The target is the cell fate regulator YlbF (YheA/YmcA/DUF963 family) from Eubacteriales.

Target sequence: MAKIDAALDLCVELGKILSETEEFQKMKEAEANLLHGEEARALVEGLQALQMEIQKKKLAGLQLTEEDKKRMQETEAKALANPLVKASFEAHEKFQGVMSLVSTKIREGINSNSQQMPTDEEEEEDLN

Starting nanobody binder, numbered sequentially along the chain: QVQLQESGGGLVQAGGSLRLSCKASGIFLFFYLMTWYRQAPGKERELVALITIFDTTDTVDSVKGRFTISRDNVQNTVYLEMNNLKPEDTAVYYCNALALFSSDDYWGQGTQVTVSS

This is the structural model for those sequences.
């Protein structure tokens, strides 16, 4: 088995473990609750409609006015005041933090081989 | 790092069909408003279709009934199924992901669709 194939197999096993974490399961539960919330749906789709209005202004080269920024902030705050929206956003942010830690640990693993032993080439190149 | 990668473009005869894909990495699509835009030479980039986190869709009038947007959150991919293509649909098609509670958005590099008469 090539080393890349082994690494990819480990990634699948990692994904299985991640799906069992409390953080992932709370995220999926919060998503399901959000999708069945009628008030939450109206708030989020209202926010997404405003986001599209703003996106169209940006693509036309227009600057956002202070009123545009205020409308966006107020609409976001309304959506986040809904318990289902808030729970889903917070659970998603927490799982994104888990994935950031996973990425950090992978980087540590890559670096441990290079830090564990200075290459013989570096010792050979201490030449003069 | 967030990347959106469009695929599925190409050359097709008028009346033909294409299916565009937009595969995301570095983000989970659930919390994003997903949109297809297109830009013909010498024209401004224009909205084609959007899909909300609740799978509510909308399409611009010129493609209504011919184009369908959908997404698969498990595969982290958004699709644009284009039917009954016309020469005026010729453009570079771009995928956009707009975060629900952030000013962050992401664009793909685009895929060319050319419809010959």
């Amino acid at each position: 088995m090539a080393k890349i194939d082994a690494a990819l197999d480990l990634c699948v096993e990692l994904g299985k473990i991640l799906s069992e974490t409390e953080e992932f399961q709370k995220m999926k539960e919060a998503e399901a609750n959000l999708l069945h919330g009628e008030e939450a749906r109206a708030l989020v789709e209202g926010l997404q409609a405003l986001q599209m209005e703003i996106q169209k202004k940006k693509l036309a080269g227009l600057q956002l006015t202070e009123e545009d920024k205020k409308r966006m902030q107020e609409t976001e705050a309304k959506a986040l005041a809904n318990p289902l929206v808030k729970a889903s956003f917070e659970a998603h942010e927490k799982f994104q933090g888990v994935m950031s830690l996973v990425s950090t640990k992978i980087r540590e693993g890559i670096n441990s081989n290079s830090q564990q032993m200075p290459t013989d080439e570096e010792e050979e190149e201490d030449l003069n | 790092q967030v990347q959106l990668q469009e695929s599925g473009g190409g050359l097709v005869q008028a009346g033909g069909s294409l299916r565009l894909s937009c595969k995301a990495s570095g983000i989970f699509l659930f919390f994003y408003l997903m949109t297809w835009y297109r830009q013909a030479p010498g024209k401004e980039r224009e909205l084609v279709a959007l899909i909300t986190i609740f799978d509510t869709t909308d399409t611009v009038d010129s493609v209504k009934g011919r184009f369908t947007i959908s997404r698969d959150n498990v595969q982290n991919t958004v699709y644009l199924e284009m039917n009954n293509l016309k020469p005026e649909d010729t453009a570079v098609y771009y995928c956009n992901a707009l975060a629900l509670f952030s000013s962050d958005d992401y664009w793909g590099q685009g895929t060319q669709v050319t419809v010959s008469s």

All structures and binding effects described here are computed predictions, not measurements.

Is there any binding benefit from L98N with L100V?

Prediction: None. The pair is a predicted liability, so the starting design remains the baseline. In the binder's CDR3, L98 rests against target Q51, which N98 only grazes. The shorter V100 keeps its backbone hydrogen bond to Q51 but no longer reaches target V44, and binder T52 and T56 lose their hydrogen bonds to target E45. Looser packing may be the cost, though neither mutation is tested alone.

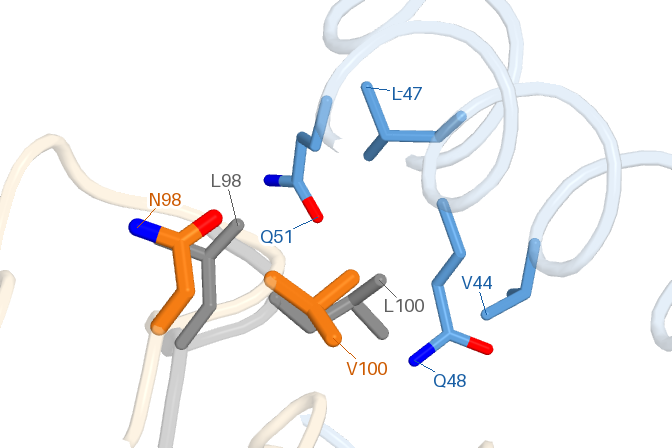
L98N and L100V near target V44, L47, Q48 and Q51, with old side chains in gray, new ones in orange and target residues in blue. Each close-up shows one of several predicted models, with close polar atoms joined by dashes; some don't hold up in repeat predictions, and the text doesn't count them.

Is the design with F28I and F54E a weaker or stronger partner for the target?

Prediction: Weaker, as modelled. In CDR2, binder F54 lies against target L34, L35, R41, V44 and E45. Glutamate gives up most of that packing and, despite a hydrogen bond to target Q48, puts a negative charge beside E45, where repulsion is likely. In CDR1, residue 28 shifts from target F95 and M99 to H92 and E93, which may also contribute.

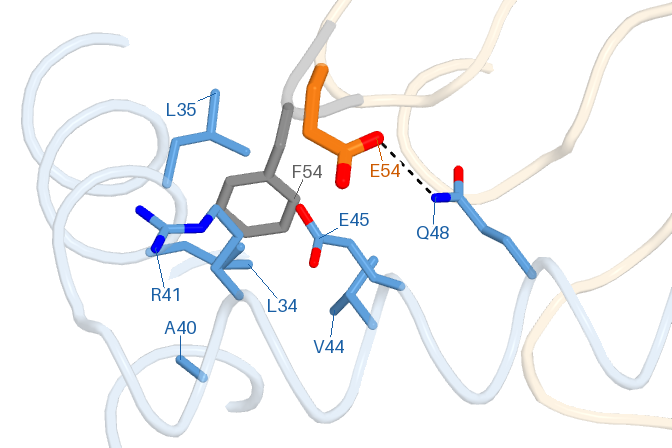
F54E among target L34, L35, R41, V44, E45 and Q48.

How does L100K alter the way the binder recognises the target?

Prediction: Computed recognition worsens sharply. Binder L100 normally nestles against target V44, L47 and Q48. The lysine design cannot be placed reliably on the target, so its contacts are unknown. A plausible reason is the cost of burying a charge in a largely nonpolar spot.

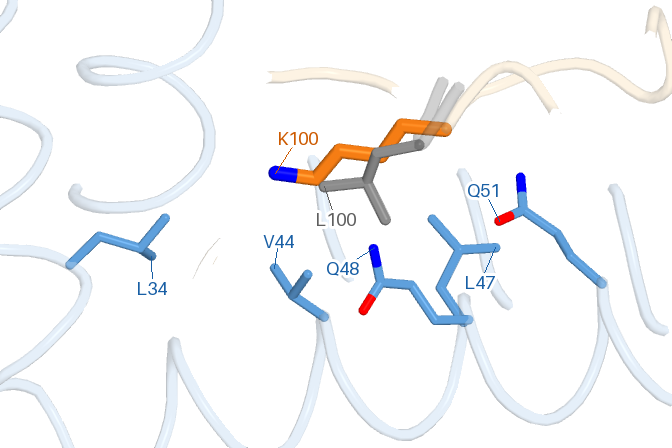
L100K with target L34, V44, L47, Q48 and Q51.

Do F31H and L50Y make the binder–target association less stable?

Prediction: No, association is expected to become more stable, and this design becomes the baseline. In CDR1, F31 contacts target S88, F89 and H92, whereas H31 keeps only H92. In CDR2, Y50 sits against target M52 as leucine does, and the binder's framework Y37 gains packing with target Q55. These contacts do not clearly explain the gain, and neither mutation can be credited separately.

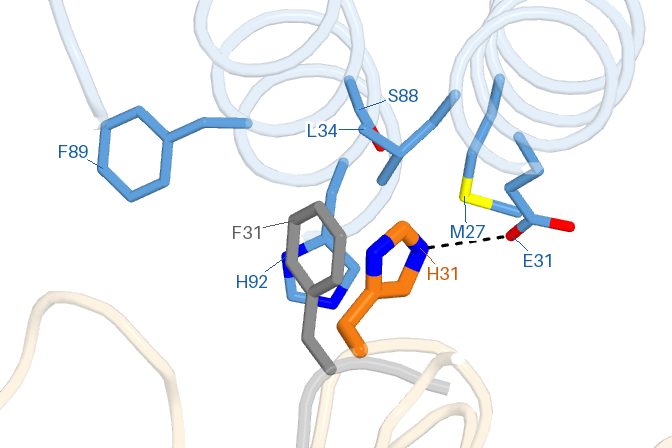
F31H with target E31, L34, S88, F89 and H92.

In deciding what to keep, should we expect the F30R design to bind worse than the baseline?

Prediction: Yes, it is expected to bind worse. F30, in the binder's CDR1, covers target E31, L34 and L35. Arginine forms a salt bridge with E31 but leaves the leucines, and hydrogen bonds to target R41, E45 and Q51 are lost elsewhere. The charge pair apparently cannot replace the nonpolar packing.

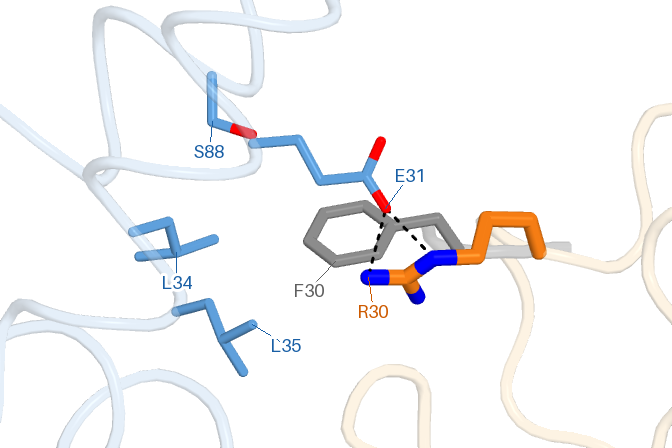
F30R beside target E31, L34, L35 and S88.

Should Y50R be avoided?

Prediction: Not necessarily; it is neutral for computed binding, and the baseline keeps Y50. The tyrosine leans on target M52, while arginine finds no lasting partner. Binder H31 meanwhile picks up target F89. Packing from position 50 therefore seems dispensable, or at least easily offset.

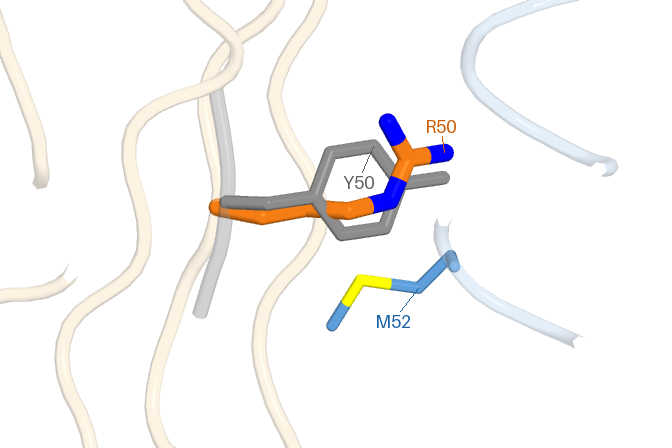
Y50R with target M52.

Is there any binding benefit from H31F with I53R?

Prediction: None. Together they are a large predicted liability. Restoring phenylalanine at binder position 31 adds contact with target F89. In CDR2, however, I53 fits against target V44 and Q48 and makes a backbone hydrogen bond to Q48, all of which arginine exchanges for a hydrogen bond to target S88. Binder F30 also loses target L34 and L35, suggesting that the pair disturbs the neighbouring hydrophobic patch.

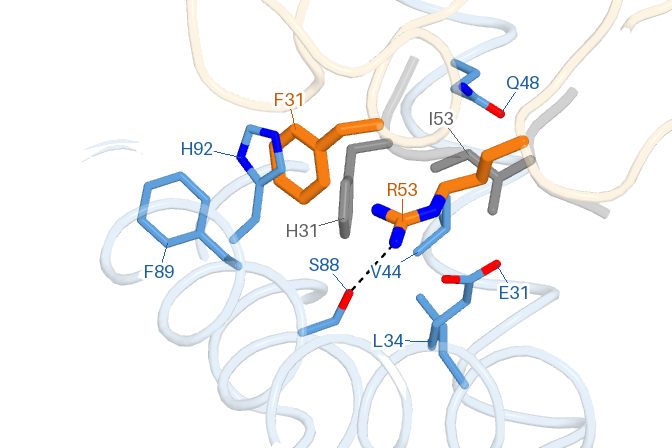
H31F and I53R with target L34, V44, Q48, S88, F89 and H92.

Is the design with I53R and F54L a weaker or stronger partner?

Prediction: Much weaker, by computation. Binder R53 again reaches target S88 and gives up isoleucine's packing, though the backbone bond to target Q48 survives. Binder L54 holds target R41, V44 and E45 but not L34 or L35, and binder F30 loses both leucines along with target E31. Both I53R designs pull F30 off this patch, which casts suspicion on the arginine without isolating it.

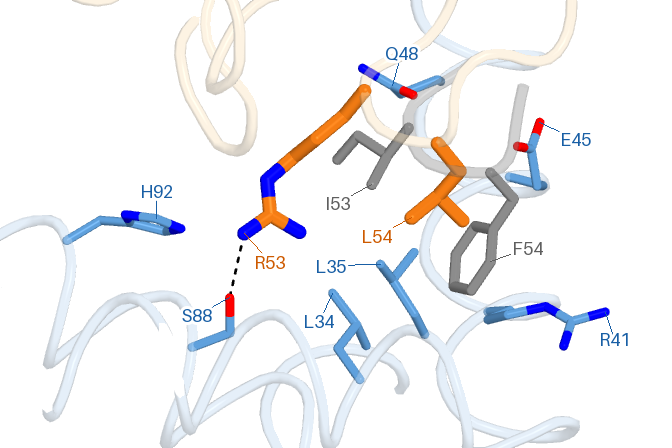
I53R and F54L with target L34, L35, R41, E45, Q48 and S88.

How do I53L and F101L alter recognition of the target?

Prediction: Modelled recognition is essentially unchanged, so neither is carried forward. Binder L53 keeps target V44 and the backbone bond to Q48, while trading packing on Q48 for L34. In CDR3, L101 retains target E76, L80 and F89 but loses L47, A79 and V85. Binder H31 and L100 both gain target F89, perhaps compensating for the missing ring.

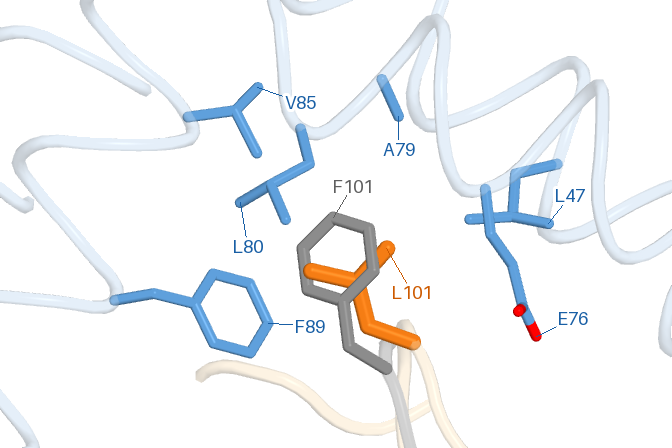
F101L among target L47, E76, A79, L80, V85 and F89.

Do F28S and H31K make the association less stable?

Prediction: Yes, the computed association is far less stable. Binder F28 rests on target F95, whereas the small serine only brushes H92 and Q96. Binder K31 keeps target H92 and adds a salt bridge with E93, but binder F30 loses target L35, and the bond from binder T52 to target E45 breaks. Lost aromatic packing is a plausible cause, although the lysine may share the blame.

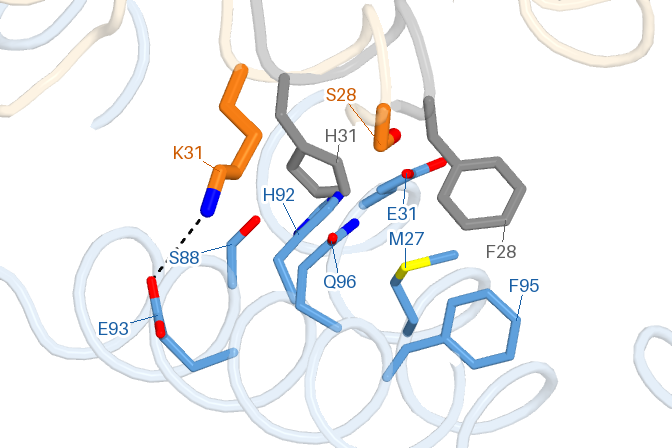
F28S and H31K near target H92, E93, F95 and Q96.

Should we expect the F30M design to bind worse than the baseline?

Prediction: Yes, its predicted binding is worse. Methionine preserves the binder's contacts with target E31 and L35 but misses L34. Being hydrophobic is apparently not enough here: a flexible chain seems to cover this surface less well than phenylalanine's flat ring.

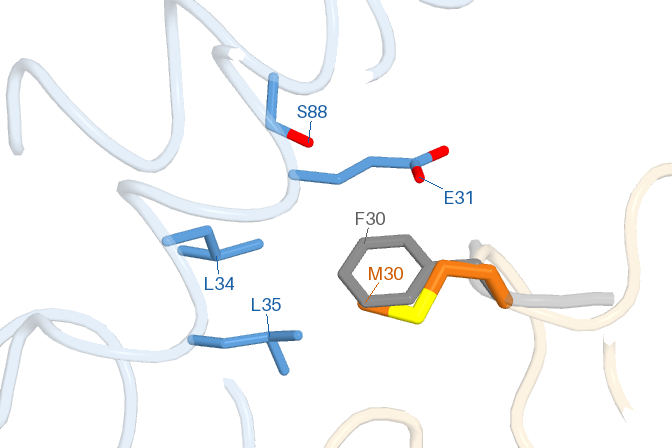
F30M beside target E31, L34, L35 and S88.

Should S102T be avoided?

Prediction: Not necessarily; it is modelled as neutral, and S102 stays. This CDR3 serine only skims target Q51, and threonine makes similarly faint contact with target F89 and E93. The added methyl group probably has little to press against.

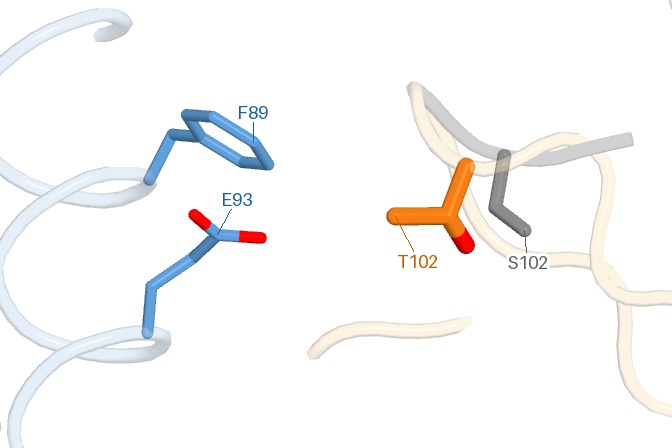
S102T with target F89 and E93.

Is there any binding benefit from F54L with L100M?

Prediction: No benefit and no harm are predicted, so the baseline stands. Binder L54 keeps target R41 and E45 while losing L34, L35 and V44. Binder M100 loses target Q48 but retains V44, L47 and the backbone bond to Q51. Further contacts disappear, including binder F30's with target L34, so the contacts alone do not explain the tolerance. It may help that both replacements remain nonpolar.

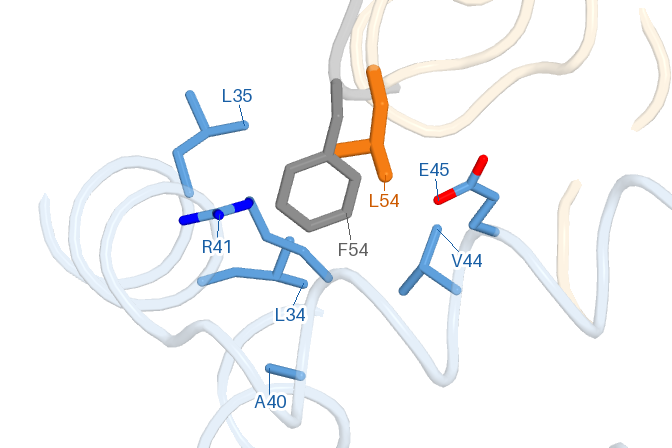
F54L among target L34, L35, R41, V44 and E45.

Is the F30W design a weaker or stronger partner?

Prediction: Weaker, according to the modelling. Tryptophan keeps target E31 but lies against M27 instead of L34 and L35. Hydrogen bonds from binder T52 to target E45 and from binder I53 to target Q48 also disappear. The larger ring seems to fit poorly, and like arginine and methionine at this position, it misses target L34.

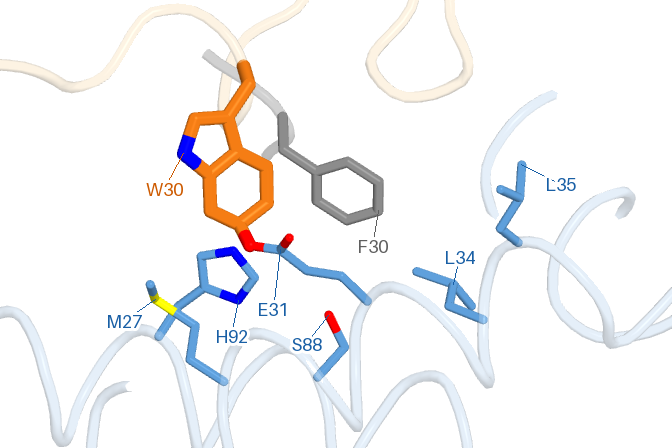
F30W with target M27, E31, L34, L35 and H92.

How does F101K alter recognition of the target?

Prediction: Computed recognition improves, and F101K joins F31H and L50Y in the baseline. Binder F101 contacts target L47, E76, A79, L80, V85 and F89; lysine keeps just L80 and F89. Elsewhere, binder H31 and L100 gain target F89, and binder F30 gains target H92. Lysine's long hydrocarbon stem may supply enough packing while its neighbours settle closer. That is at best a partial explanation, since similar F89 contacts arise in the neutral design containing F101L.

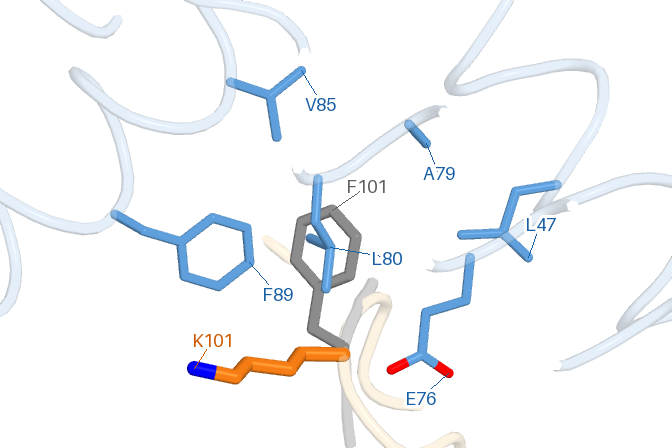
F101K among target L47, E76, A79, L80, V85 and F89.

Does G26D make the association less stable?

Prediction: No, modelled stability is about the same, and G26 is retained. Neither glycine nor aspartate at this CDR1 position has a persistent contact with the target, which probably explains the indifference. Binder F28 gains target M27 without evident benefit.

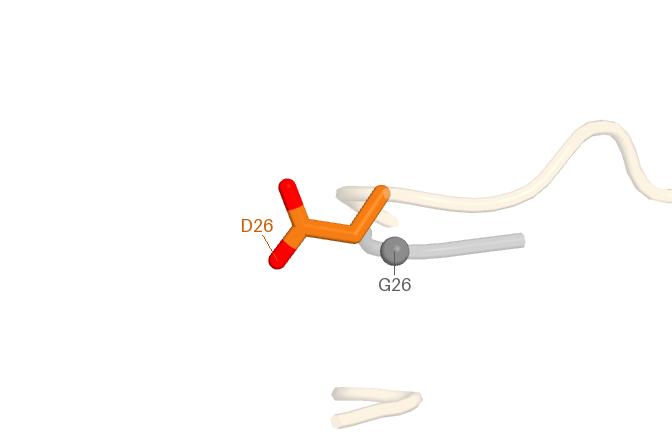
G26D, with no target residue close enough to be drawn.

Should we expect the L33H design to bind worse than the baseline?

Prediction: Yes, it is expected to bind less well. In CDR1, binder L33 spans target Q48 and M52, while histidine keeps only Q48. Binder I53 and L100 also lose their packing against Q48, and I53 loses its backbone bond to it. The more polar, rigid ring seems to unsettle a spot where all three binder loops meet.

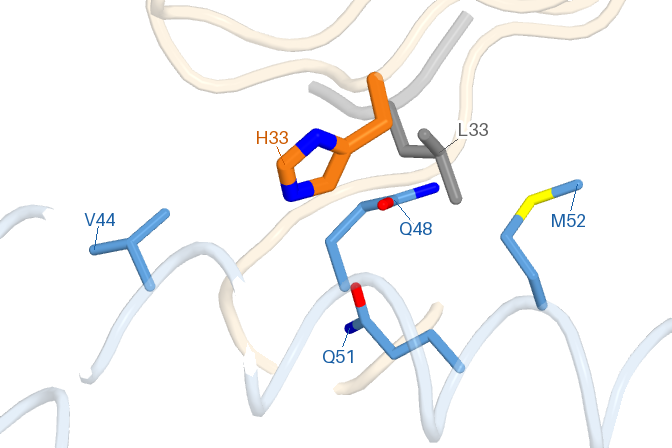
L33H near target V44, Q48, Q51 and M52.

Should the combination of F30W and S103R be avoided?

Prediction: Yes, predicted binding drops steeply. Binder W30 keeps target E31 but loses L34, L35 and H92. In CDR3, S103 hydrogen-bonds to target Q51, whereas arginine has no stable contact. Binder H31 also loses its bond to target S88 and its packing on F89, and new contacts from binder F28 and Y32 evidently do not compensate. F30W is unfavorable alone on the previous baseline, and S103R may add to the damage.

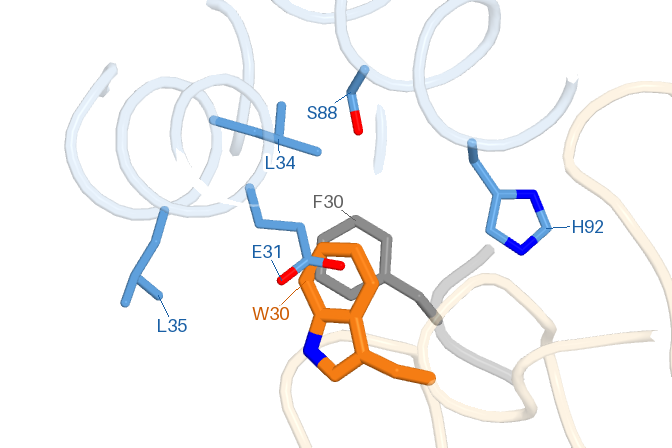
F30W beside target E31, L34, L35, S88 and H92.

Which design is best overall?

Prediction: The one carrying F31H, L50Y and F101K. It is predicted to bind far better than the starting design, and its interface is modelled with confidence.

Final sequence: QVQLQESGGGLVQAGGSLRLSCKASGIFLFHYLMTWYRQAPGKERELVAYITIFDTTDTVDSVKGRFTISRDNVQNTVYLEMNNLKPEDTAVYYCNALALKSSDDYWGQGTQVTVSS

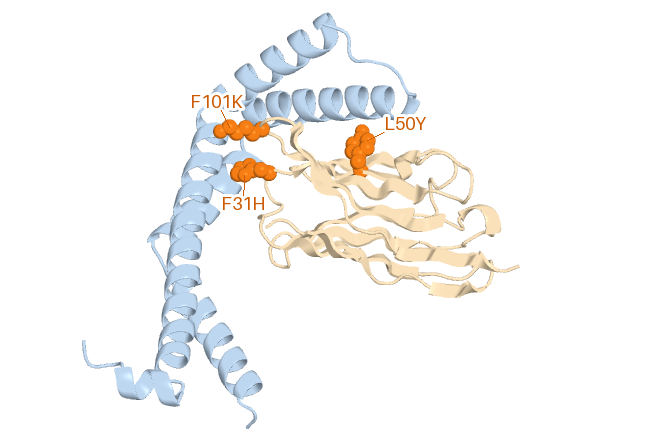
The whole final complex, with the target in pale blue, the binder in pale orange and side chains that differ from the start as orange spheres.

What does this target want from a binder?

The predictions favor well-fitted nonpolar side chains against its helices, especially around target L34, L35, V44 and L47. Binder position 30 prefers phenylalanine to arginine, methionine or tryptophan, and position 33 prefers leucine to histidine. Binder I53, F54 and L100 fill out this core, with leucine at 53 or 54 and methionine at 100 tolerated in some pairings. Binder F28 extends the packing to target F95.

Around the core, the favored design uses hydrogen bonds: binder T52 and T56 to target E45, T56 also to target R41, binder Y37 and N96 to target Q55, and binder S103 and the CDR3 backbone to target Q51. Binder H31, introduced together with Y50, sits against target S88, F89 and H92. At binder position 101, beside target L80 and F89, lysine is favored over phenylalanine.

The predictions argue against charge in the core, directly for F30R and L100K, and through paired mutations for I53R and F54E. They also suggest caution about shrinking binder F28 or replacing S103 with arginine, and they do not reward a new salt bridge that comes at the expense of packing on the target's L34 and L35 patch.